The starting design is a 120-residue nanobody that sits across a helix and the neighbouring strand of its target, an AsnC family transcriptional regulator from Nitrososphaerota. All structures and binding changes described here are computational predictions, not experimental observations.

Target sequence: MPKAYILINTEPDVEEEFIEEVNKLDGIVEVASVYGRYDFVVIVKSDTMEKVKDIITWKIRRIRSVKSTITLIGV

Starting nanobody: QVQLQESGGGSVQAGGSLRLSCVASGSTSGIEIMDWYRQAPGKQRELVAGIDSEGRTDYGDFVKGRFTISRDNAKNTVYLQMDSLKPEDTAVYYCAAYDFLFFVPDEIYWGHGTQVTVSS

Co-folded model of the target and the binder:
């Protein structure tokens, strides 16, 4: 199944809100808080890459706290 | 770069209608979704409607069939038809556009906002 790793920066002081919202979504394999340039890594997996893209574009990027994302393809 | 220009806001009586327009210009070929959001004073910004390049749509729960999003690809324009307006629909309405590219940061583009005021 296609998989993507999304590196996410959020607005400050909204970590709980982001985690709560992302865990409501289908296709989320893992949400990890990370130390470094990004605040979170989210792993998305679905039947097709188009469905993976839809989760990212229609759902994840619409979470109000999300400032920026970068998407890496899983192999 | 993408620039978004909203228009069509204004004042209307409850039960009335307005049609908002958002024209996209610049490097628009990468845009996957265009959204309308709204924000009333003291409230959080909330999704009103979105439409993708294939014409698929999504609506905020409060819309309840009163608003319709559409697009005119020839004009790079997205519309929000707002019918049966209520005083609680009073807000600044923002157009947003989202690209999607692998391996580079995604861009979110915002318009200036257009005021919608619904009087009882």
């Amino acid at each position: 199944m296609p998989k993507a790793y999304i590196l996410i920066n959020t607005e400050p002081d909204v970590e709980e809100e982001f985690i709560e919202e992302v865990n409501k979504l289908d296709g989320i394999v893992e949400v990890a808080s990370v130390y470094g340039r990004y605040d979170f890594v989210v792993i998305v997996k679905s039947d097709t890459m188009e469905k993976v893209k839809d989760i990212i574009t229609w759902k994840i990027r619409r979470i109000r706290s999300v400032k920026s994302t970068i998407t890496l393809i899983g192999v | 770069q993408v620039q978004l220009q909203e228009s069509g806001g204004g004042s209307v009586q409850a039960g009335g209608s307005l049609r908002l327009s958002c024209v996209a210009s610049g490097s628009t070929s990468g845009i996957e979704i265009m959204d309308w959001y709204r924000q009333a004073p003291g409230k959080q910004r909330e999704l009103v409607a979105g439409i993708d390049s294939e014409g698929r749509t999504d609506y905020g729960d409060f819309v309840k069939g009163r608003f319709t999003i559409s697009r005119d690809n020839a004009k790079n324009t997205v519309y929000l038809q707002m019918d049966s307006l209520k005083p609680e629909d009073t807000a600044v309405y923002y157009c947003a556009a989202y690209d999607f590219l692998f391996f580079v940061p995604d861009e979110i583009y915002w318009g200036h906002g257009t005021q919608v005021t619904v009087s009882s």

Numbering is sequential along each chain and follows no antibody scheme. CDR1 and CDR2 face the helix: the binder's Ile33, Asp52 and Asp58 gather around target Trp58, while its Asp35 and Asp58 form salt bridges with target Arg62. CDR3 runs along the strand, pairing backbones with target Thr69 and Thr71 and laying its own Phe100, Phe102 and Phe103 on a largely hydrophobic surface. Each trial mutates the template, meaning the best design up to that point, and is compared with it.

## Trial 1: positions 100 and 105

Mutating Phe100 to Trp and Pro105 to Glu leaves computed binding about the same. The tryptophan covers the same target residues as the phenylalanine. Glu105 leaves target Ile70 for a salt bridge with Arg37 and a hydrogen bond to Ser68, but binder Phe102 and Phe103 lose some strand contact. Gains and losses may cancel, and neither mutation is kept.

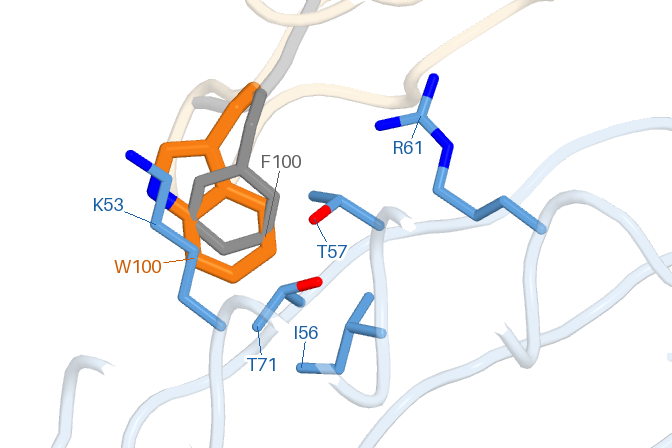
Phe100 to Trp among target Lys53, Ile56, Thr57 and Thr71, with the old side chain gray, the new one orange and target residues blue. These views use one predicted model apiece and draw its polar contacts as dashes; the text goes by what most predictions agree on, which may be fewer bonds.

## Trial 2: positions 56 and 105

With Arg56 to His and Pro105 to Asn, the design ranks worse. It cannot be placed reliably, so its contacts are unknown. Histidine, shorter and mostly neutral, would probably lose the arginine's salt bridge to target Asp54, though either mutation could be responsible.

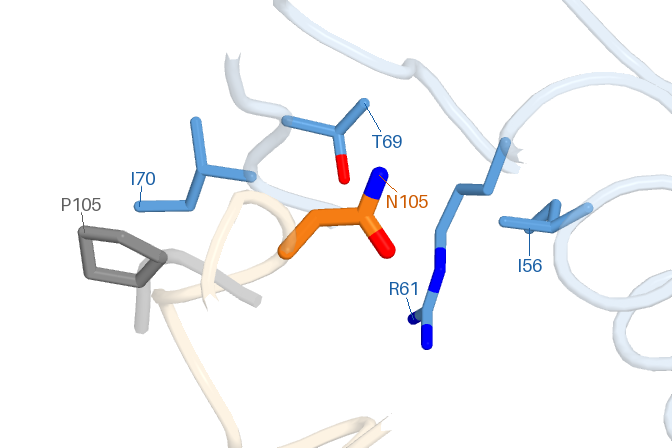
Pro105 to Asn, overlaid on the earlier design's pose, near target Thr69 and Ile70.

## Trial 3: positions 33 and 105

Ile33 to Leu with Pro105 to Glu is predicted to stabilize the complex. Leucine stays against target Trp58 and trades Thr57 for Arg62, while the glutamate again exchanges target Ile70 for a hydrogen bond to Ser68. Leucine's branching may fit the helix better, and an acid plausibly suits this polar part of the sheet, but neither effect is isolated. Both mutations enter the template.

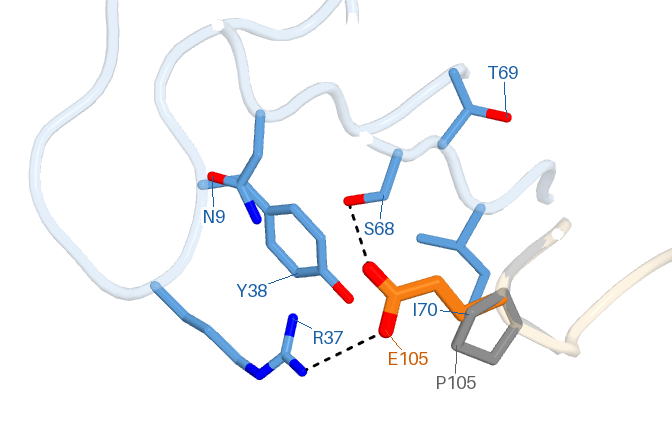
Pro105 to Glu with target Asn9, Arg37, Tyr38, Ser68 and Ile70.

## Trial 4: position 104

Val104 to Thr makes no appreciable difference to the ranking. The two similarly shaped residues only graze target Thr69 and Ile70. Binder Phe102 loses target Met49, and binder Phe103 loses target Ile73 and its backbone bond to Thr71, at no evident cost. The template keeps valine.

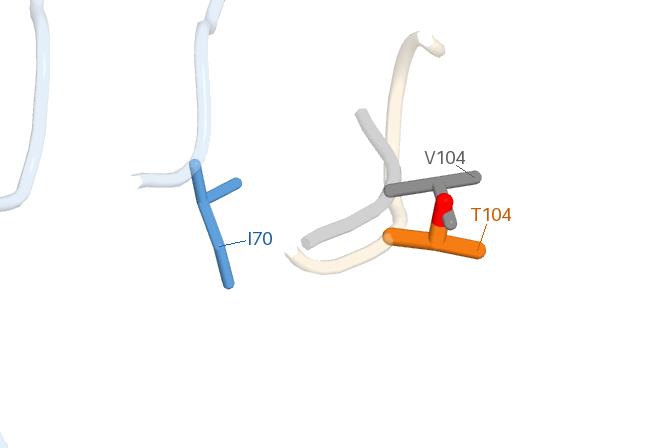
Val104 to Thr beside target Ile70.

## Trial 5: positions 33 and 56

Computed binding goes down sharply with Leu33 to Trp and Arg56 to Ala. No dependable binding mode emerges. An indole may be too large for leucine's place against target Trp58 and Arg62, and alanine cannot form the salt bridge to target Asp54, so both are suspects.

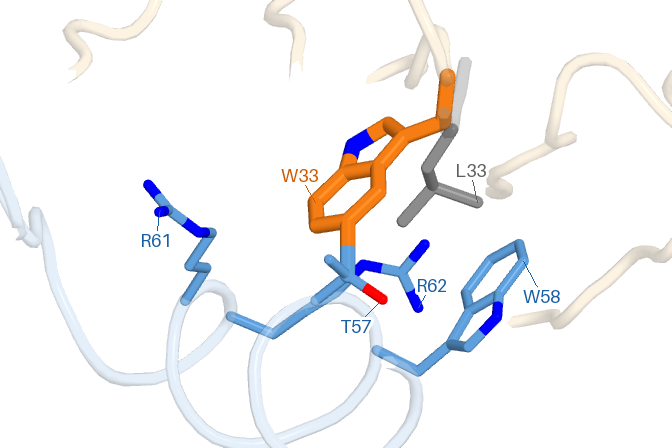
Leu33 to Trp with target Thr57, Trp58, Arg61 and Arg62.

## Trial 6: positions 33 and 103

Leu33 to Gly plus Phe103 to Leu gives a far poorer predicted binder. Its placement is uncertain, but both mutations remove hydrophobic surface. Glycine offers no side chain to target Trp58, and leucine may cover target Leu72 and Ile73 less well than the ring does.

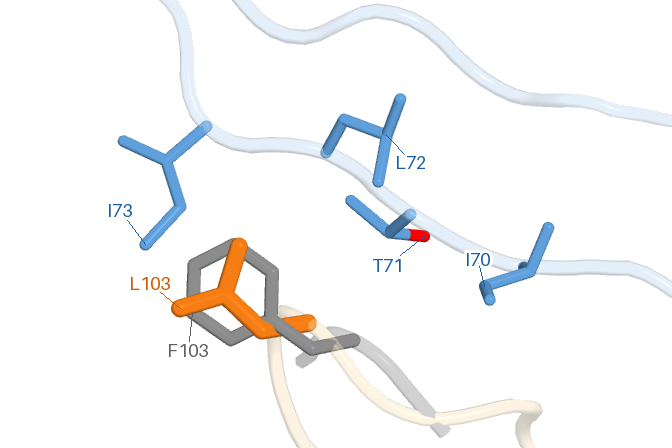
Phe103 to Leu along target Ile70, Thr71, Leu72 and Ile73.

## Trial 7: positions 33 and 104

The combination of Leu33 to Gln and Val104 to Tyr ranks worse. Glutamine keeps target Trp58 and hydrogen-bonds to the backbone of Thr57, but gives up Arg62. Tyrosine, for all its size, still only brushes the strand. The cost could come from putting a polar amide in a hydrophobic spot, from replacing valine, or both.

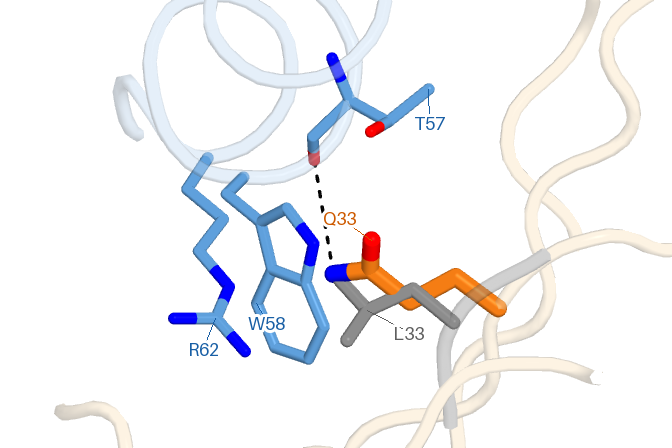
Leu33 to Gln with target Thr57, Trp58 and Arg62.

## Trial 8: position 106

Asp106 to Tyr is predicted to destabilize the complex. Tyrosine still leans on target Arg61 and pairs backbones with Thr69, but the salt bridge to the former and the additional hydrogen bond to the latter disappear. Binder Phe100 also loses target Thr71, and binder Glu107 its backbone bond to target Arg61. A small acid seems to seat this stretch of CDR3 better.

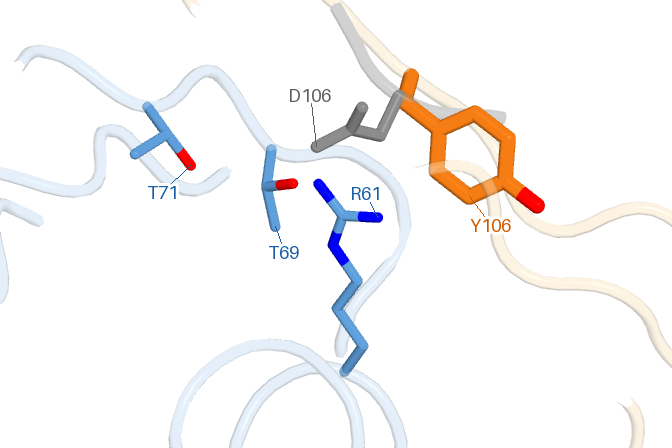
Asp106 to Tyr with target Arg61, Thr69 and Thr71.

## Trial 9: position 51

Ile51 to Trp ranks far worse. The variant has no trustworthy pose, and isoleucine's marginal contact with target Trp58 does not explain the drop. This position usually points into the nanobody's core, so tryptophan may distort CDR2 from within.

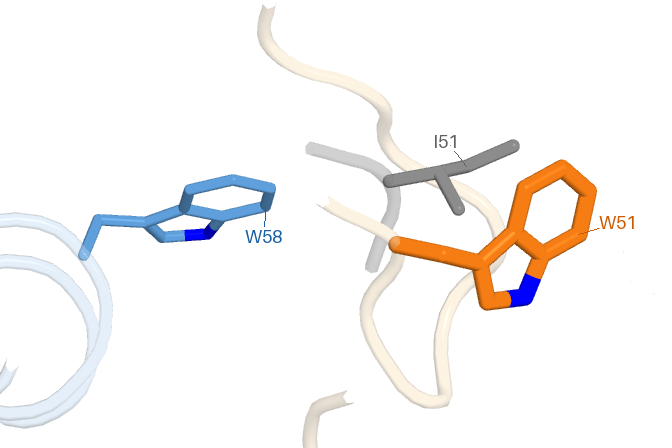
Ile51 to Trp near target Trp58.

## Trial 10: position 50

Mutating Gly50 to Pro sends computed binding steeply down. Glycine lies just within reach of target Trp58 and Arg62, and the proline variant cannot be positioned with confidence. Proline adds bulk, restricts the backbone and removes an amide hydrogen, any of which could upset the start of CDR2.

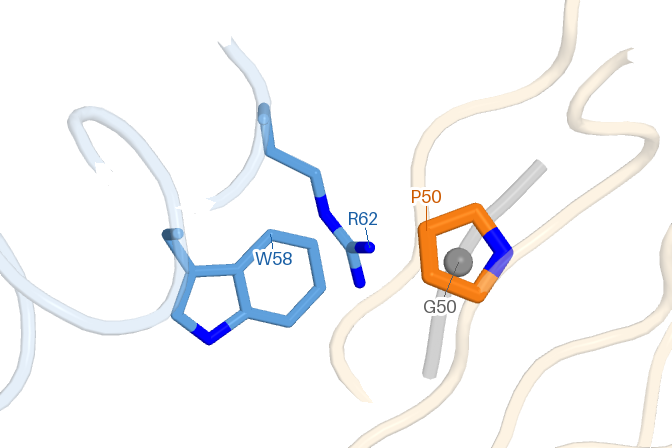
Gly50 to Pro near target Trp58 and Arg62.

## Trial 11: position 58

Asp58 to Lys makes a much poorer predicted binder. The aspartate rests against target Trp58 and pairs with Arg62. No reliable pose shows where lysine goes, but reversing the charge probably turns that attraction into repulsion.

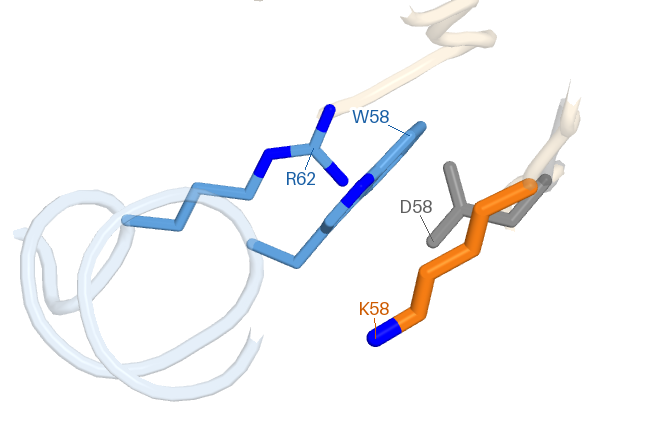
Binder Asp58 to Lys with target Trp58 and Arg62.

## Trial 12: positions 52 and 54

Computed binding goes down with Asp52 to Ser and Glu54 to Tyr. The contacts do not account for this. Serine still touches target Trp58, binder Arg56 now does too, and tyrosine replaces a like-charge approach to target Glu50 with a hydrogen bond to target Asp54. The template keeps both acids.

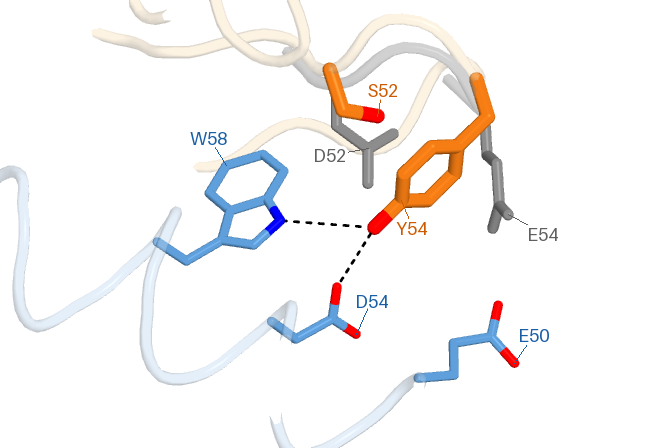
Glu54 to Tyr and Asp52 to Ser with target Glu50, Asp54 and Trp58.

## Trial 13: positions 32 and 58

Together, Glu32 to Pro and Asp58 to Val are predicted to destabilize the complex severely. The binding mode is unresolved, but neither replacement can make the old salt bridges, to target Lys53 and Arg62 respectively. That fits a need for an acid at binder position 58, although proline could also disturb CDR1.

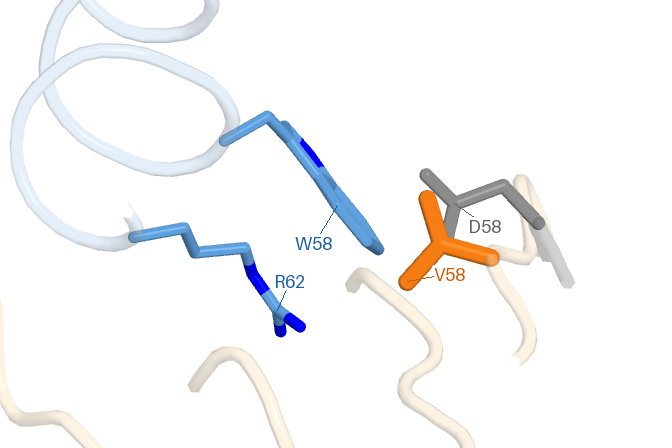
Binder Asp58 to Val with target Trp58 and Arg62.

## Trial 14: positions 99 and 101

Asp99 to Arg with Leu101 to Ile ranks better. Charge alone would suggest otherwise: the template's Asp99 has a salt bridge to target Arg61, and arginine retains only the backbone hydrogen bond. Neither residue at 101 touches the target consistently.

Further along the binder, Glu105 shifts its packing from target Ser68 to Tyr38. Binder Asp106 gains a backbone hydrogen bond to target Arg61, while losing its packing there and a hydrogen bond to Thr69. The loop may settle more favorably, though the credit cannot be divided. Both mutations join the template.

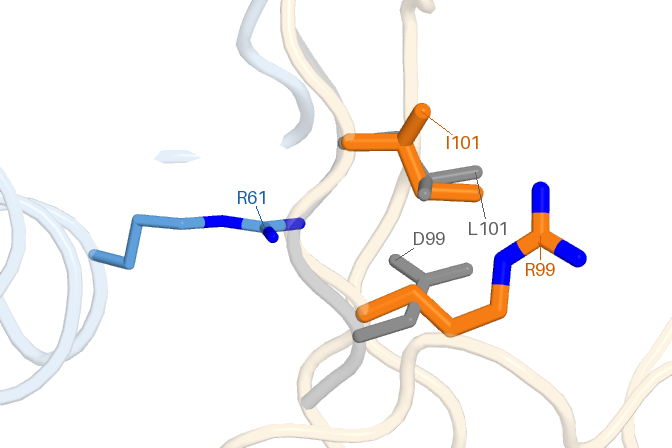
Asp99 to Arg and Leu101 to Ile with target Arg61.

## Trial 15: position 108

Computed binding goes up with Ile108 to Val. Isoleucine merely skims target Arg61, Val66 and Lys67, whereas valine forms a backbone-to-backbone hydrogen bond with Lys67. The smaller side chain probably lets the main chain approach and extend the strand pairing. Val108 is carried forward.

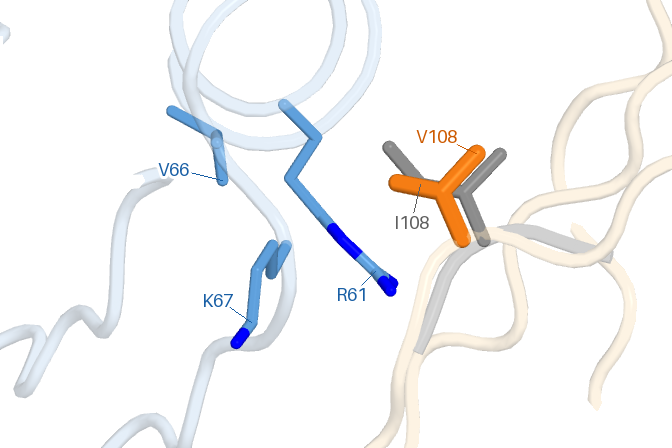
Ile108 to Val with target Arg61, Val66 and Lys67.

## Trial 16: position 104

Val104 to Ala yields a far poorer predicted binder. Both residues make only glancing contact with the strand, but the binder's adjacent Glu105 loses its hydrogen bond and packing with target Tyr38. Since threonine is tolerated in an earlier template, a beta-branched side chain may hold this segment extended and orient its neighbour.

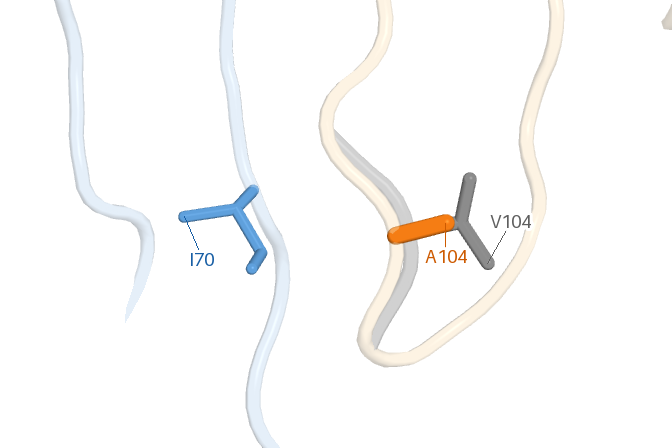
Val104 to Ala beside target Ile70.

## Trial 17: positions 102 and 104

Phe102 to Leu combined with Val104 to Ala ranks far worse. Leucine keeps target Thr71 and Ile73 but no longer reaches Met49, and binder Glu105 again parts from target Tyr38. Alanine alone produces a large drop, so leucine's own effect is unclear. Neither is kept.

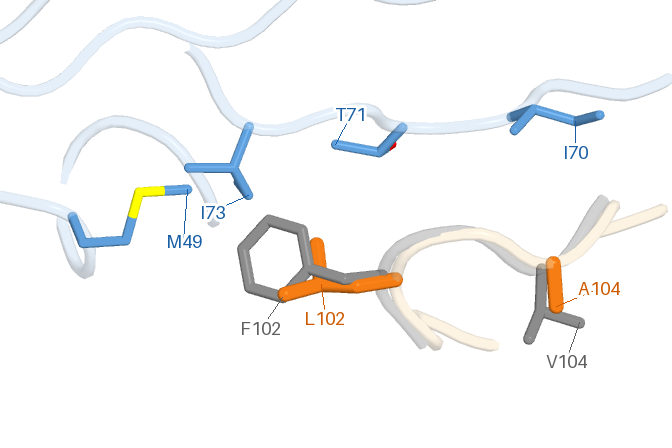
Phe102 to Leu and Val104 to Ala with target Met49, Ile70, Thr71 and Ile73.

## The final design and what the target favors

The best design is the template from trial 15, which ranks far better than the start and has a confidently predicted interface. It carries Ile33 to Leu, Asp99 to Arg, Leu101 to Ile, Pro105 to Glu and Ile108 to Val.

Final nanobody: QVQLQESGGGSVQAGGSLRLSCVASGSTSGIELMDWYRQAPGKQRELVAGIDSEGRTDYGDFVKGRFTISRDNAKNTVYLQMDSLKPEDTAVYYCAAYRFIFFVEDEVYWGHGTQVTVSS

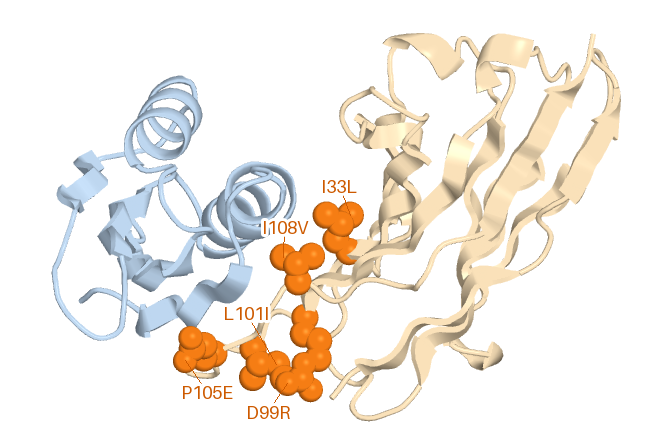
The whole final complex, with the target pale blue, the binder pale orange and side chains that differ from the start as orange spheres.

Against the helix, the predictions favor a medium-sized aliphatic residue surrounded by complementary charges. Binder Leu33 meets target Trp58 and Arg62, and binder Asp35 and Asp58 pair with that arginine. The binder's Glu32 and Arg56 bridge to target Lys53 and Asp54, although neither is tested alone.

Along the strand, they favor a CDR3 whose backbone pairs with target Lys67, Thr69 and Thr71. The binder's Phe100, Phe102 and Phe103 cover the hydrophobic surface, and its Glu105 ends up bonded to target Asn9, Arg37, Tyr38 and Ser68. Within this loop, aspartate is preferred to tyrosine at 106, valine to isoleucine at 108, and a beta-branched residue appears to suit 104.

The predictions argue against lysine at binder position 58 and, less cleanly because those mutations come in pairs, against a bulky, polar or absent side chain at 33. They also disfavor proline at 50, tryptophan at 51 and alanine at 104, positions that hardly meet the target but probably shape the loops that do.